Nanobody substitutions against a Bradymonadales polyhydroxyalkanoic acid system protein

A tyrosine near the target's C-terminus presents its ring on a largely helical surface rich in charged side chains. The target is a polyhydroxyalkanoic acid system protein from Bradymonadales, and the binder is a 120-residue nanobody. All structures and binding effects here come from computation, not experiment.

Target sequence: MSDISIKRPHGMNTEEAKAKVHGIVADIEGEFPSLVNNISWNDDKSHAKVKGKGFTGQFQVTDSDVMIDIDLSLFARPFKGKVEERIVSRMSEYFG

Starting nanobody: EVQLVESGGGVVQPGGSLRLSCAASGFTFSSYIMYWYRQAAGIERELIASIARYGSAFYVDSVKGRFTISRDNSENTMYLQMNSLRAEDTGLYYCAAFNPDPSRPKEIYWGQGTLVTVSS

Structure prediction before any mutation:
């Protein structure tokens, strides 16, 4: 079970949802460049795996939903609330 | 004060190429995620490509491998290189700009569009 698990309907064309998730992942990398070690995408860009210092994340897009799962290291777990708040805020900016 | 001005549209035969430009002014270009949309007659505007502030690009499947998005932050300009054009690429092409900074009001800026016609 992930430390943070968010699922919400996107209500749009799947490709637009993928572009928005790509934007969110790019923002995380750009805002926290020293924390993000690696980002890998599958071929159709419906799934991203993000590895960073103290966390791993998965970002997924289906035809109906965006799903985000974040695992935090024991050291990073005290920041769970702040991490979750930031991700929810980004979701609201991109998806409404 | 904010302006996005697209250029480079025109008439081209199938299989041809065009390079679109989007010149930006009135904002800090390097802080914005940039998008290309297109709108064919009778259809809603659709996203075709985006480019993050740091250069990472996303493409929809219908243009992947044929179109290349790029940006030059020193010239405040985004580009779309379109190769292997098809009749279904005909439409009005818009650039759009979005600043994801949570300390700013959420705004998206749109250009007026440049027309691309692919006809045999």
């Amino acid at each position: 079970m992930s430390d943070i698990s968010i699922k919400r309907p996107h209500g749009m064309n799947t490709e637009e949802a993928k572009a928005k998730v790509h934007g969110i992942v790019a923002d995380i990398e750009g805002e926290f460049p020293s924390l993000v070690n690696n980002i890998s995408w599958n071929d159709d860009k419906s799934h991203a795996k993000v590895k960073g210092k103290g966390f791993t994340g998965q970002f997924q897009v289906t035809d109906s939903d965006v799903m985000i799962d974040i695992d935090l290291s024991l050291f990073a777990r005290p920041f769970k609330g702040k991490v979750e708040e930031r991700i929810v805020s980004r979701m609201s900016e991109y998806f409404g | 004060e904010v302006q996005l001005v697209e250029s480079g549209g025109g008439v081209v035969q199938p299989g041809g190429s065009l390079r679109l430009s989007c010149a930006a002014s009135g904002f800090t270009f390097s802080s914005y995620i940039m998008y290309w949309y297109r709108q064919a007659a009778g259809i809603e505007r659709e996203l075709i490509a985006s480019i993050a502030r740091y250069g990472s690009a996303f493409y929809v499947d219908s243009v992947k491998g044929r179109f290349t998005i790029s940006r030059d932050n020193s010239e405040n300009t985004m580009y779309l290189q379109m190769n292997s054009l098809r009749a279904e690429d005909t439409g009005l092409y818009y650039c759009a700009a979005f600043n994801p900074d949570p300390s700013r009001p959420k705004e998206i800026y749109w250009g007026q569009g440049t027309l691309v016609t692919v006809s045999s």

Numbering is sequential along each chain and follows no antibody scheme. Each round modifies the incumbent, the best design so far, and substitutions carry forward only when the variant scores above it.

Round 1 changes serine 56 to threonine in the binder's CDR2 loop, where the serine hydrogen bonds to target His22. The variant scores below the incumbent. No reliable pose emerges, so any reason is an inference: threonine keeps the hydroxyl, but its added methyl may fit poorly.

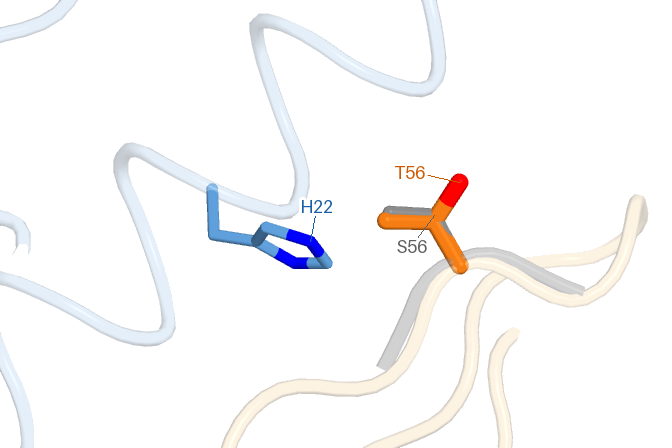
Serine 56 (gray) to threonine (orange), overlaid on the earlier pose, with target His22 in blue. Only one of the repeated predictions is pictured each time, with dashes for its possible hydrogen bonds; the text goes by what most predictions agree on, which may be fewer bonds.

Round 2 pairs tyrosine 54 to leucine with alanine 57 to aspartate, both in CDR2. The tyrosine rests on target Gly30, and the alanine backbone hydrogen bonds to target Lys45. Predicted binding is reduced, and the binder's placement becomes uncertain. Losing a flat ring over glycine could be responsible, as could the added charge.

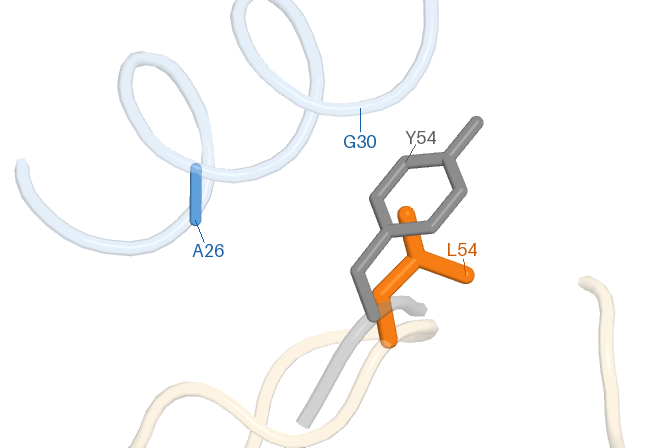
Tyrosine 54 to leucine, with target Ala26 and Gly30.

Round 3 takes lysine 106 to asparagine in CDR3. The lysine hydrogen bonds to the backbone of target Ser92 and lies against Glu93. This design is inferior by the score and has no dependable pose. In this background, the shorter asparagine may fail to reach a useful contact.

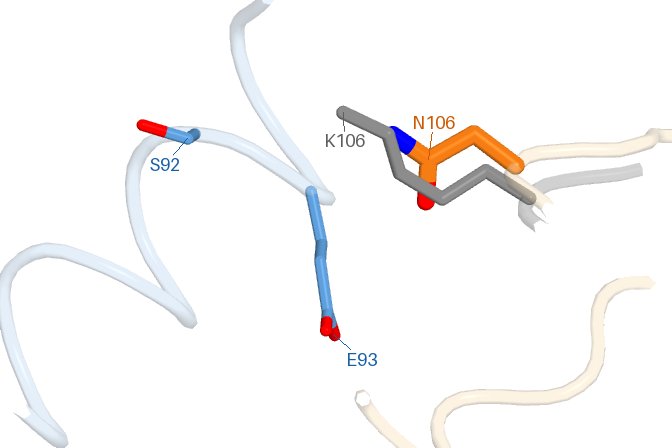
Lysine 106 to asparagine on the earlier pose, with target Ser92 and Glu93.

Round 4 combines arginine 53 to tyrosine and phenylalanine 58 to leucine in CDR2. The arginine forms a salt bridge with target Asp27, while the phenylalanine sits against target Lys18, Ala19, His22 and Lys45. The pair scores below the incumbent, with its contacts unresolved. Loss of the charge, the ring or both may explain it.

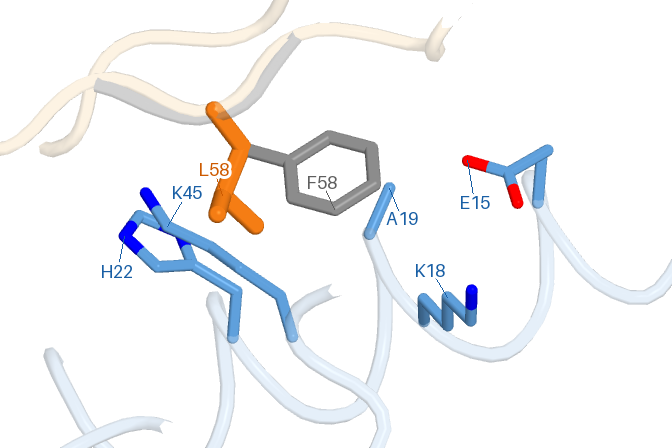
Phenylalanine 58 to leucine on the earlier pose, with target Lys18, Ala19, His22 and Lys45.

Round 5 changes proline 100 to arginine in CDR3, where the proline leans on target Tyr94. Predicted binding is improved, and Arg100 joins the incumbent. The arginine still touches Tyr94 and adds salt bridges to target Asp27 and Glu93, which probably outweigh its closeness to the positive target Arg90. Elsewhere, binder Tyr37 now meets target Glu16, and binder Lys106 loses its hydrogen bond to target Ser92.

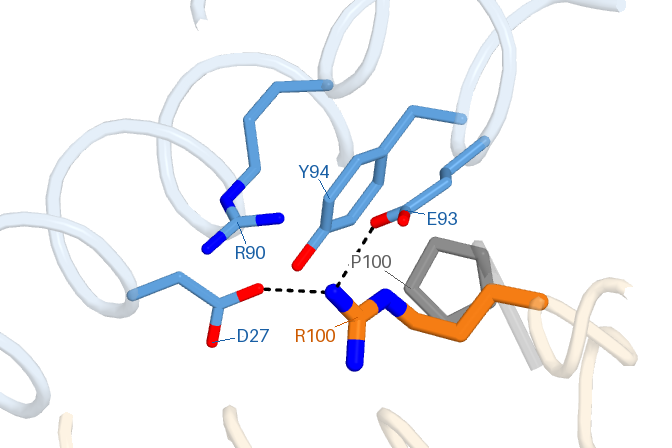
Proline 100 to arginine on the new pose, with target Asp27, Arg90, Glu93 and Tyr94.

Round 6 tries serine 56 to phenylalanine, at the position that hydrogen bonds to target His22. The variant scores far below the incumbent and cannot be placed reliably. Taken with the threonine result, this suggests little room for a larger side chain.

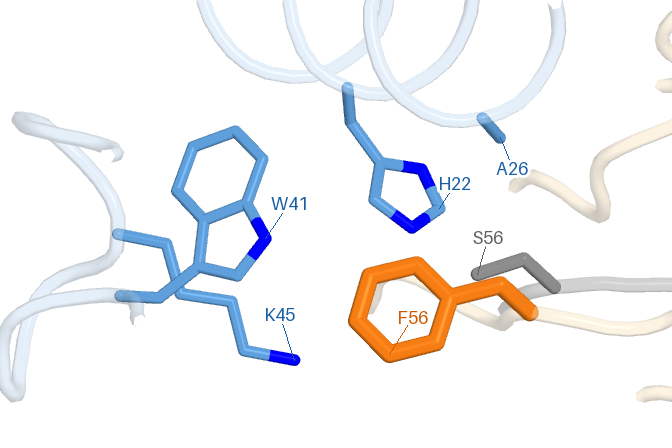
Serine 56 to phenylalanine, with target His22, Ala26, Trp41 and Lys45.

Round 7 makes arginine 53 to tyrosine on its own. In the incumbent, this arginine forms salt bridges with target Asp27 and Glu31. Predicted binding is reduced. The new contacts are uncertain, but a neutral ring cannot balance these carboxylates, which is the likely cost.

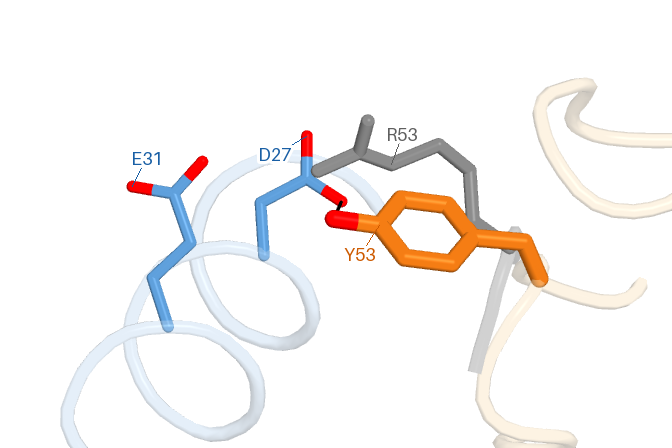
Arginine 53 to tyrosine, with target Asp27 and Glu31.

Round 8 changes phenylalanine 58 to lysine, replacing the ring that lies on target Lys18, Ala19, His22 and Lys45. The result is far inferior by the score, with no trustworthy pose. A flexible, positive side chain probably suits neither the packing surface nor the neighboring target lysines.

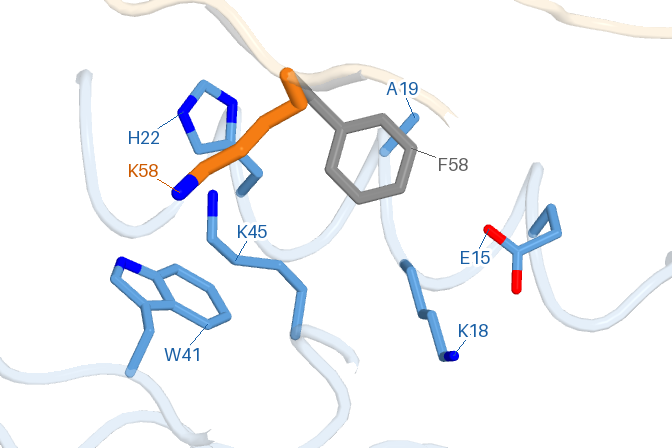
Phenylalanine 58 to lysine on the earlier pose, with target Lys18, Ala19, His22 and Lys45.

Round 9 joins phenylalanine 58 to valine with arginine 100 to valine. The ring covers the patch around target His22, and the arginine bridges target Asp27 and Glu93 while touching Tyr94. Predicted binding is sharply reduced, and no clear binding mode appears. Valine offers neither a broad face nor a charge, though the two effects cannot be separated.

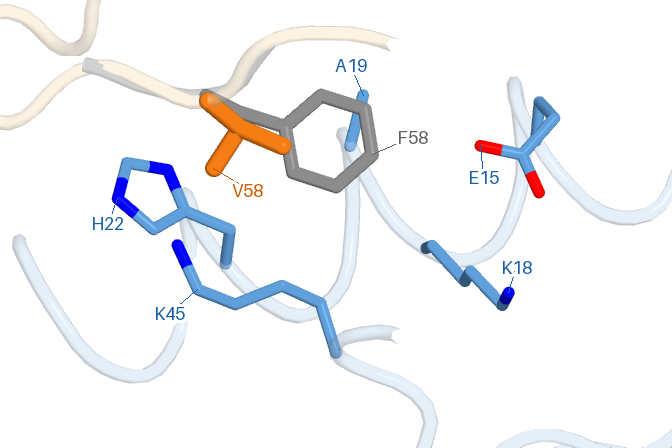
Phenylalanine 58 to valine on the earlier pose, with target Lys18, Ala19, His22 and Lys45.

Round 10 takes phenylalanine 58 to arginine, where the ring contacts target Ala19, His22 and the nearby lysines. It scores far below the incumbent, leaving the pose undetermined. Arginine has a flat end that can stack, but its charge is probably unwelcome beside target Lys18 and Lys45.

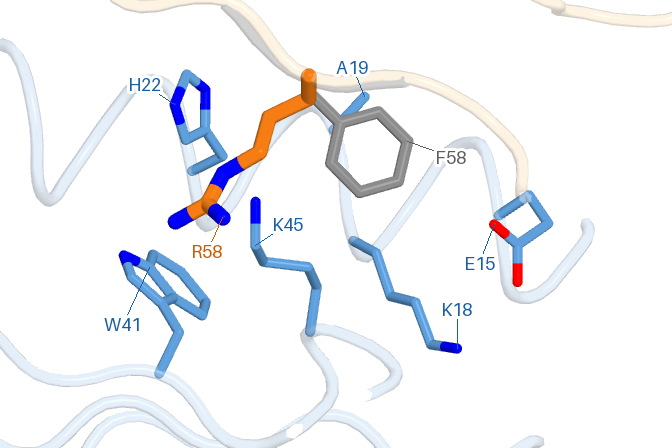
Phenylalanine 58 to arginine on the earlier pose, with target Lys18, Ala19, His22 and Lys45.

Round 11 changes phenylalanine 58 to glutamine, against that same target patch. Predicted binding is greatly reduced, and the complex is again poorly defined. Glutamine is neutral, so repulsion alone cannot explain the losses at this position. The missing aromatic ring is the likelier common cause.

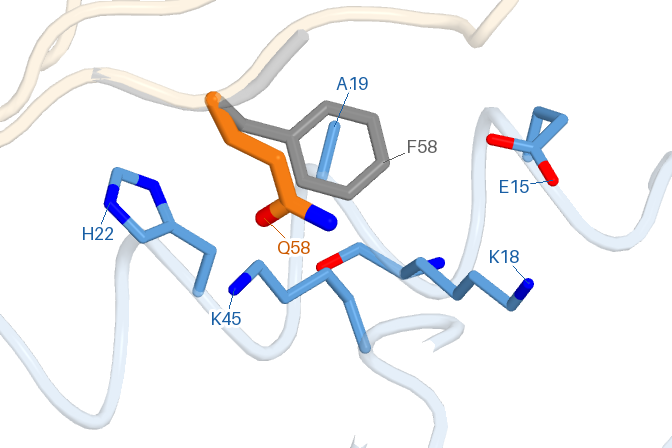
Phenylalanine 58 to glutamine, with target Glu15, Lys18, Ala19, His22 and Lys45.

Round 12 combines phenylalanine 58 to tyrosine with lysine 106 to asparagine. The phenylalanine occupies the target His22 patch, while the lysine by now only grazes target Glu93. The variant is superior by the score, and both substitutions carry forward.

Tyr58 keeps the ring's contacts and adds a hydrogen bond to target Glu15. Asn106 just brushes target Met12, Lys20 and Tyr94. Binder Arg100 loses its salt bridge to target Asp27, while binder Arg53 settles against that aspartate and nears target Arg90. The new hydroxyl is a plausible source of the gain, but no variant isolates it. Asparagine may cost less than in round 3 because the lysine's hydrogen bond is already gone.

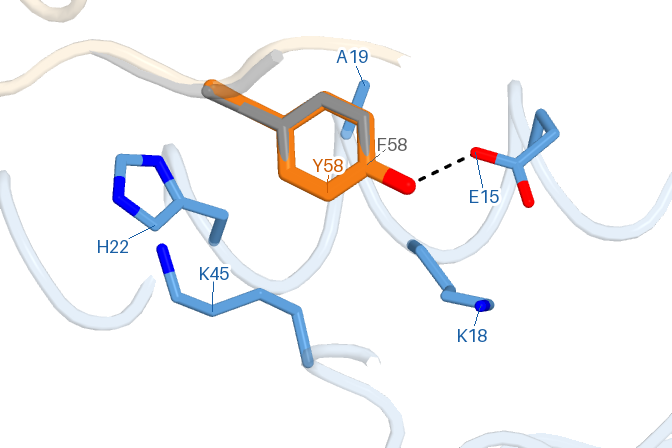
Phenylalanine 58 to tyrosine, with target Glu15, Lys18, Ala19, His22 and Lys45.

Round 13 changes arginine 100 to serine and proline 102 to glycine in CDR3. The arginine pairs with target Glu93 near Arg90, and the proline rests on target Ser92. This design scores far below the incumbent and lacks a credible pose. A lost salt bridge and a more flexible loop could each contribute.

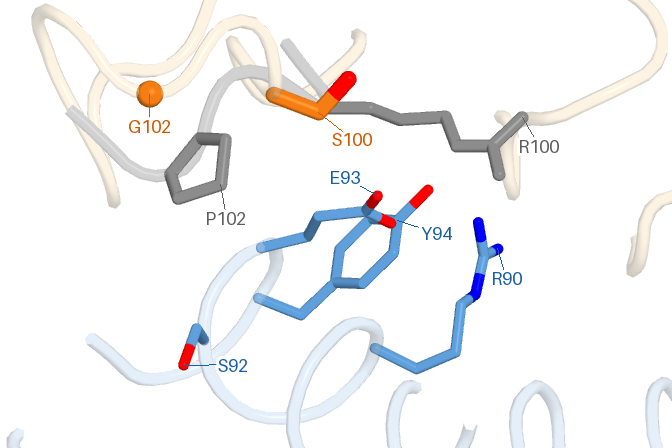
Arginine 100 to serine and proline 102 to glycine, with target Arg90, Ser92, Glu93 and Tyr94.

Round 14 tries alanine 52 to asparagine in CDR2, where the alanine makes only glancing contact with target Gly23 and Ala26. Predicted binding is strongly reduced. There is no firm pose to inspect, but the larger, polar side chain may not be accommodated in this incumbent.

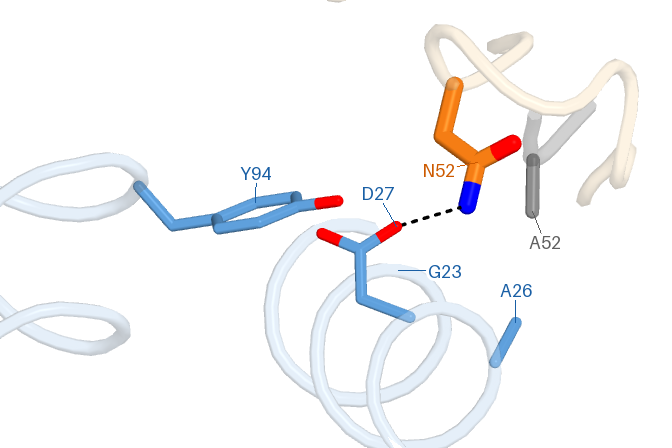
Alanine 52 to asparagine, with target Gly23, Ala26, Asp27 and Tyr94.

Round 15 changes isoleucine 33 to proline in CDR1. The isoleucine lies against target Gly23 and Tyr94. The variant scores above the incumbent and replaces it. Pro33 keeps the Tyr94 contact and gives up Gly23, so contacts alone do not explain the gain. A stiffer loop or less crowding may be involved.

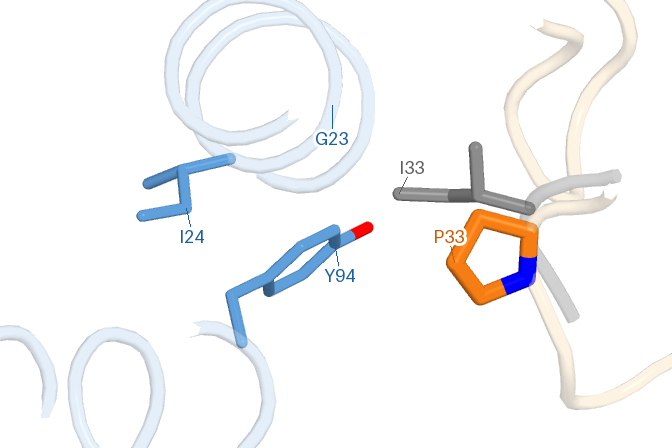
Isoleucine 33 to proline, with target Gly23, Ile24 and Tyr94.

Round 16 applies alanine 52 to asparagine to this incumbent, whose alanine lightly touches target Ala26 and Asp27. Predicted binding is improved, and Asn52 is kept. It hydrogen bonds to target Asp27. Binder Arg53 gains a salt bridge to target Glu93 and binder Tyr58 presses against target Glu15, while binder Ser56 and the Ala57 backbone lose hydrogen bonds to target His22.

Only position 33 distinguishes this variant from that of round 14. Binder Ile33 and Ala52 both lie near target Gly23 in the earlier incumbent, so the smaller proline may free room for the amide.

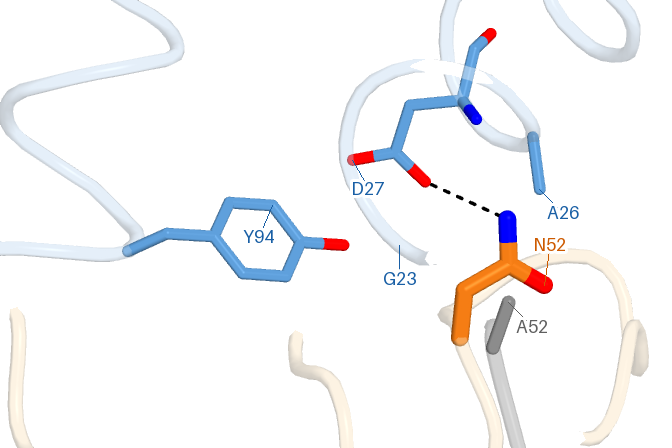
Alanine 52 to asparagine, with target Gly23, Ala26, Asp27 and Tyr94.

Round 17 pairs tyrosine 35 to aspartate in CDR1 with tyrosine 54 to asparagine in CDR2. Tyr35 skims target Lys20 and Tyr94, and Tyr54 covers target Asp27, Gly30 and Glu31. The pair is far inferior by the score, with no settled pose. Removing the rings, or adding a negative charge near an acidic surface, may be responsible.

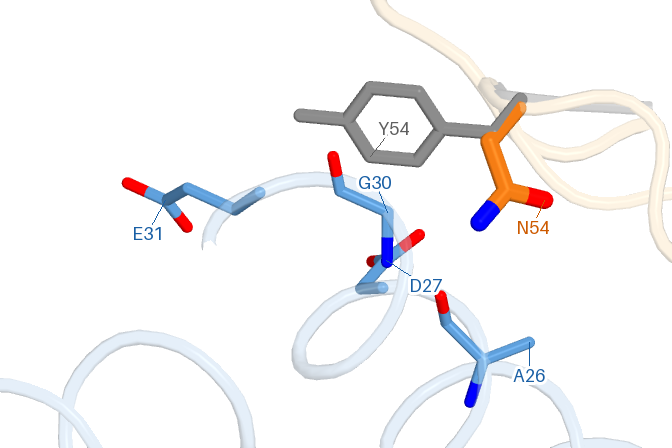
Tyrosine 54 to asparagine on the earlier pose, with target Ala26, Asp27, Gly30 and Glu31.

The best design overall comes from round 16 and carries Pro33, Asn52, Tyr58, Arg100 and Asn106. It scores far above the start, and its interface is predicted with confidence.

Final nanobody: EVQLVESGGGVVQPGGSLRLSCAASGFTFSSYPMYWYRQAAGIERELIASINRYGSAYYVDSVKGRFTISRDNSENTMYLQMNSLRAEDTGLYYCAAFNRDPSRPNEIYWGQGTLVTVSS

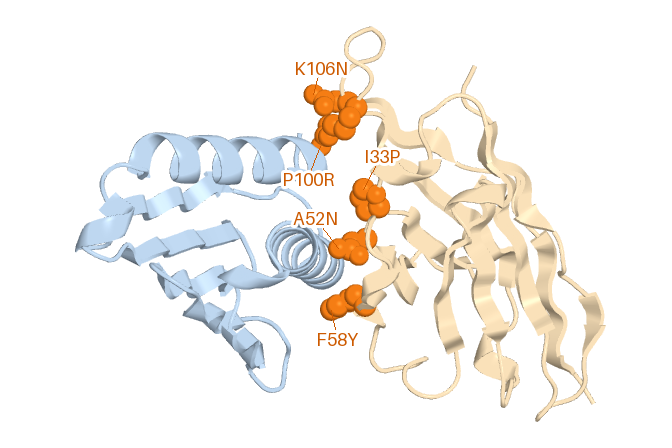
The final complex, with the target pale blue, the binder pale orange and side chains that differ from the start as orange spheres.

The predictions favor an aromatic ring at binder position 58, against target Lys18, Ala19, His22 and Lys45, with tyrosine also reaching Glu15. They favor arginines at 53 and 100, facing the acidic region of target Asp27 and Glu93. In the final model Arg53 holds the salt bridges, while Arg100 hydrogen bonds to the target backbone at Ser92 and Glu93. Proline is preferred to isoleucine at 33, against target Tyr94, and asparagine at 52 helps only alongside that proline. The ring of binder Tyr54 over target Gly30 seems worth keeping, though it is changed only in pairs. Binder Tyr37, Leu47 and Val60 add framework contacts around target Glu15 and Glu16, but are untested.

The predictions disfavor non-aromatic residues at 58, whether charged or neutral, replacing either arginine with a neutral side chain, enlarging Ser56, and placing asparagine at 52 while isoleucine remains at 33.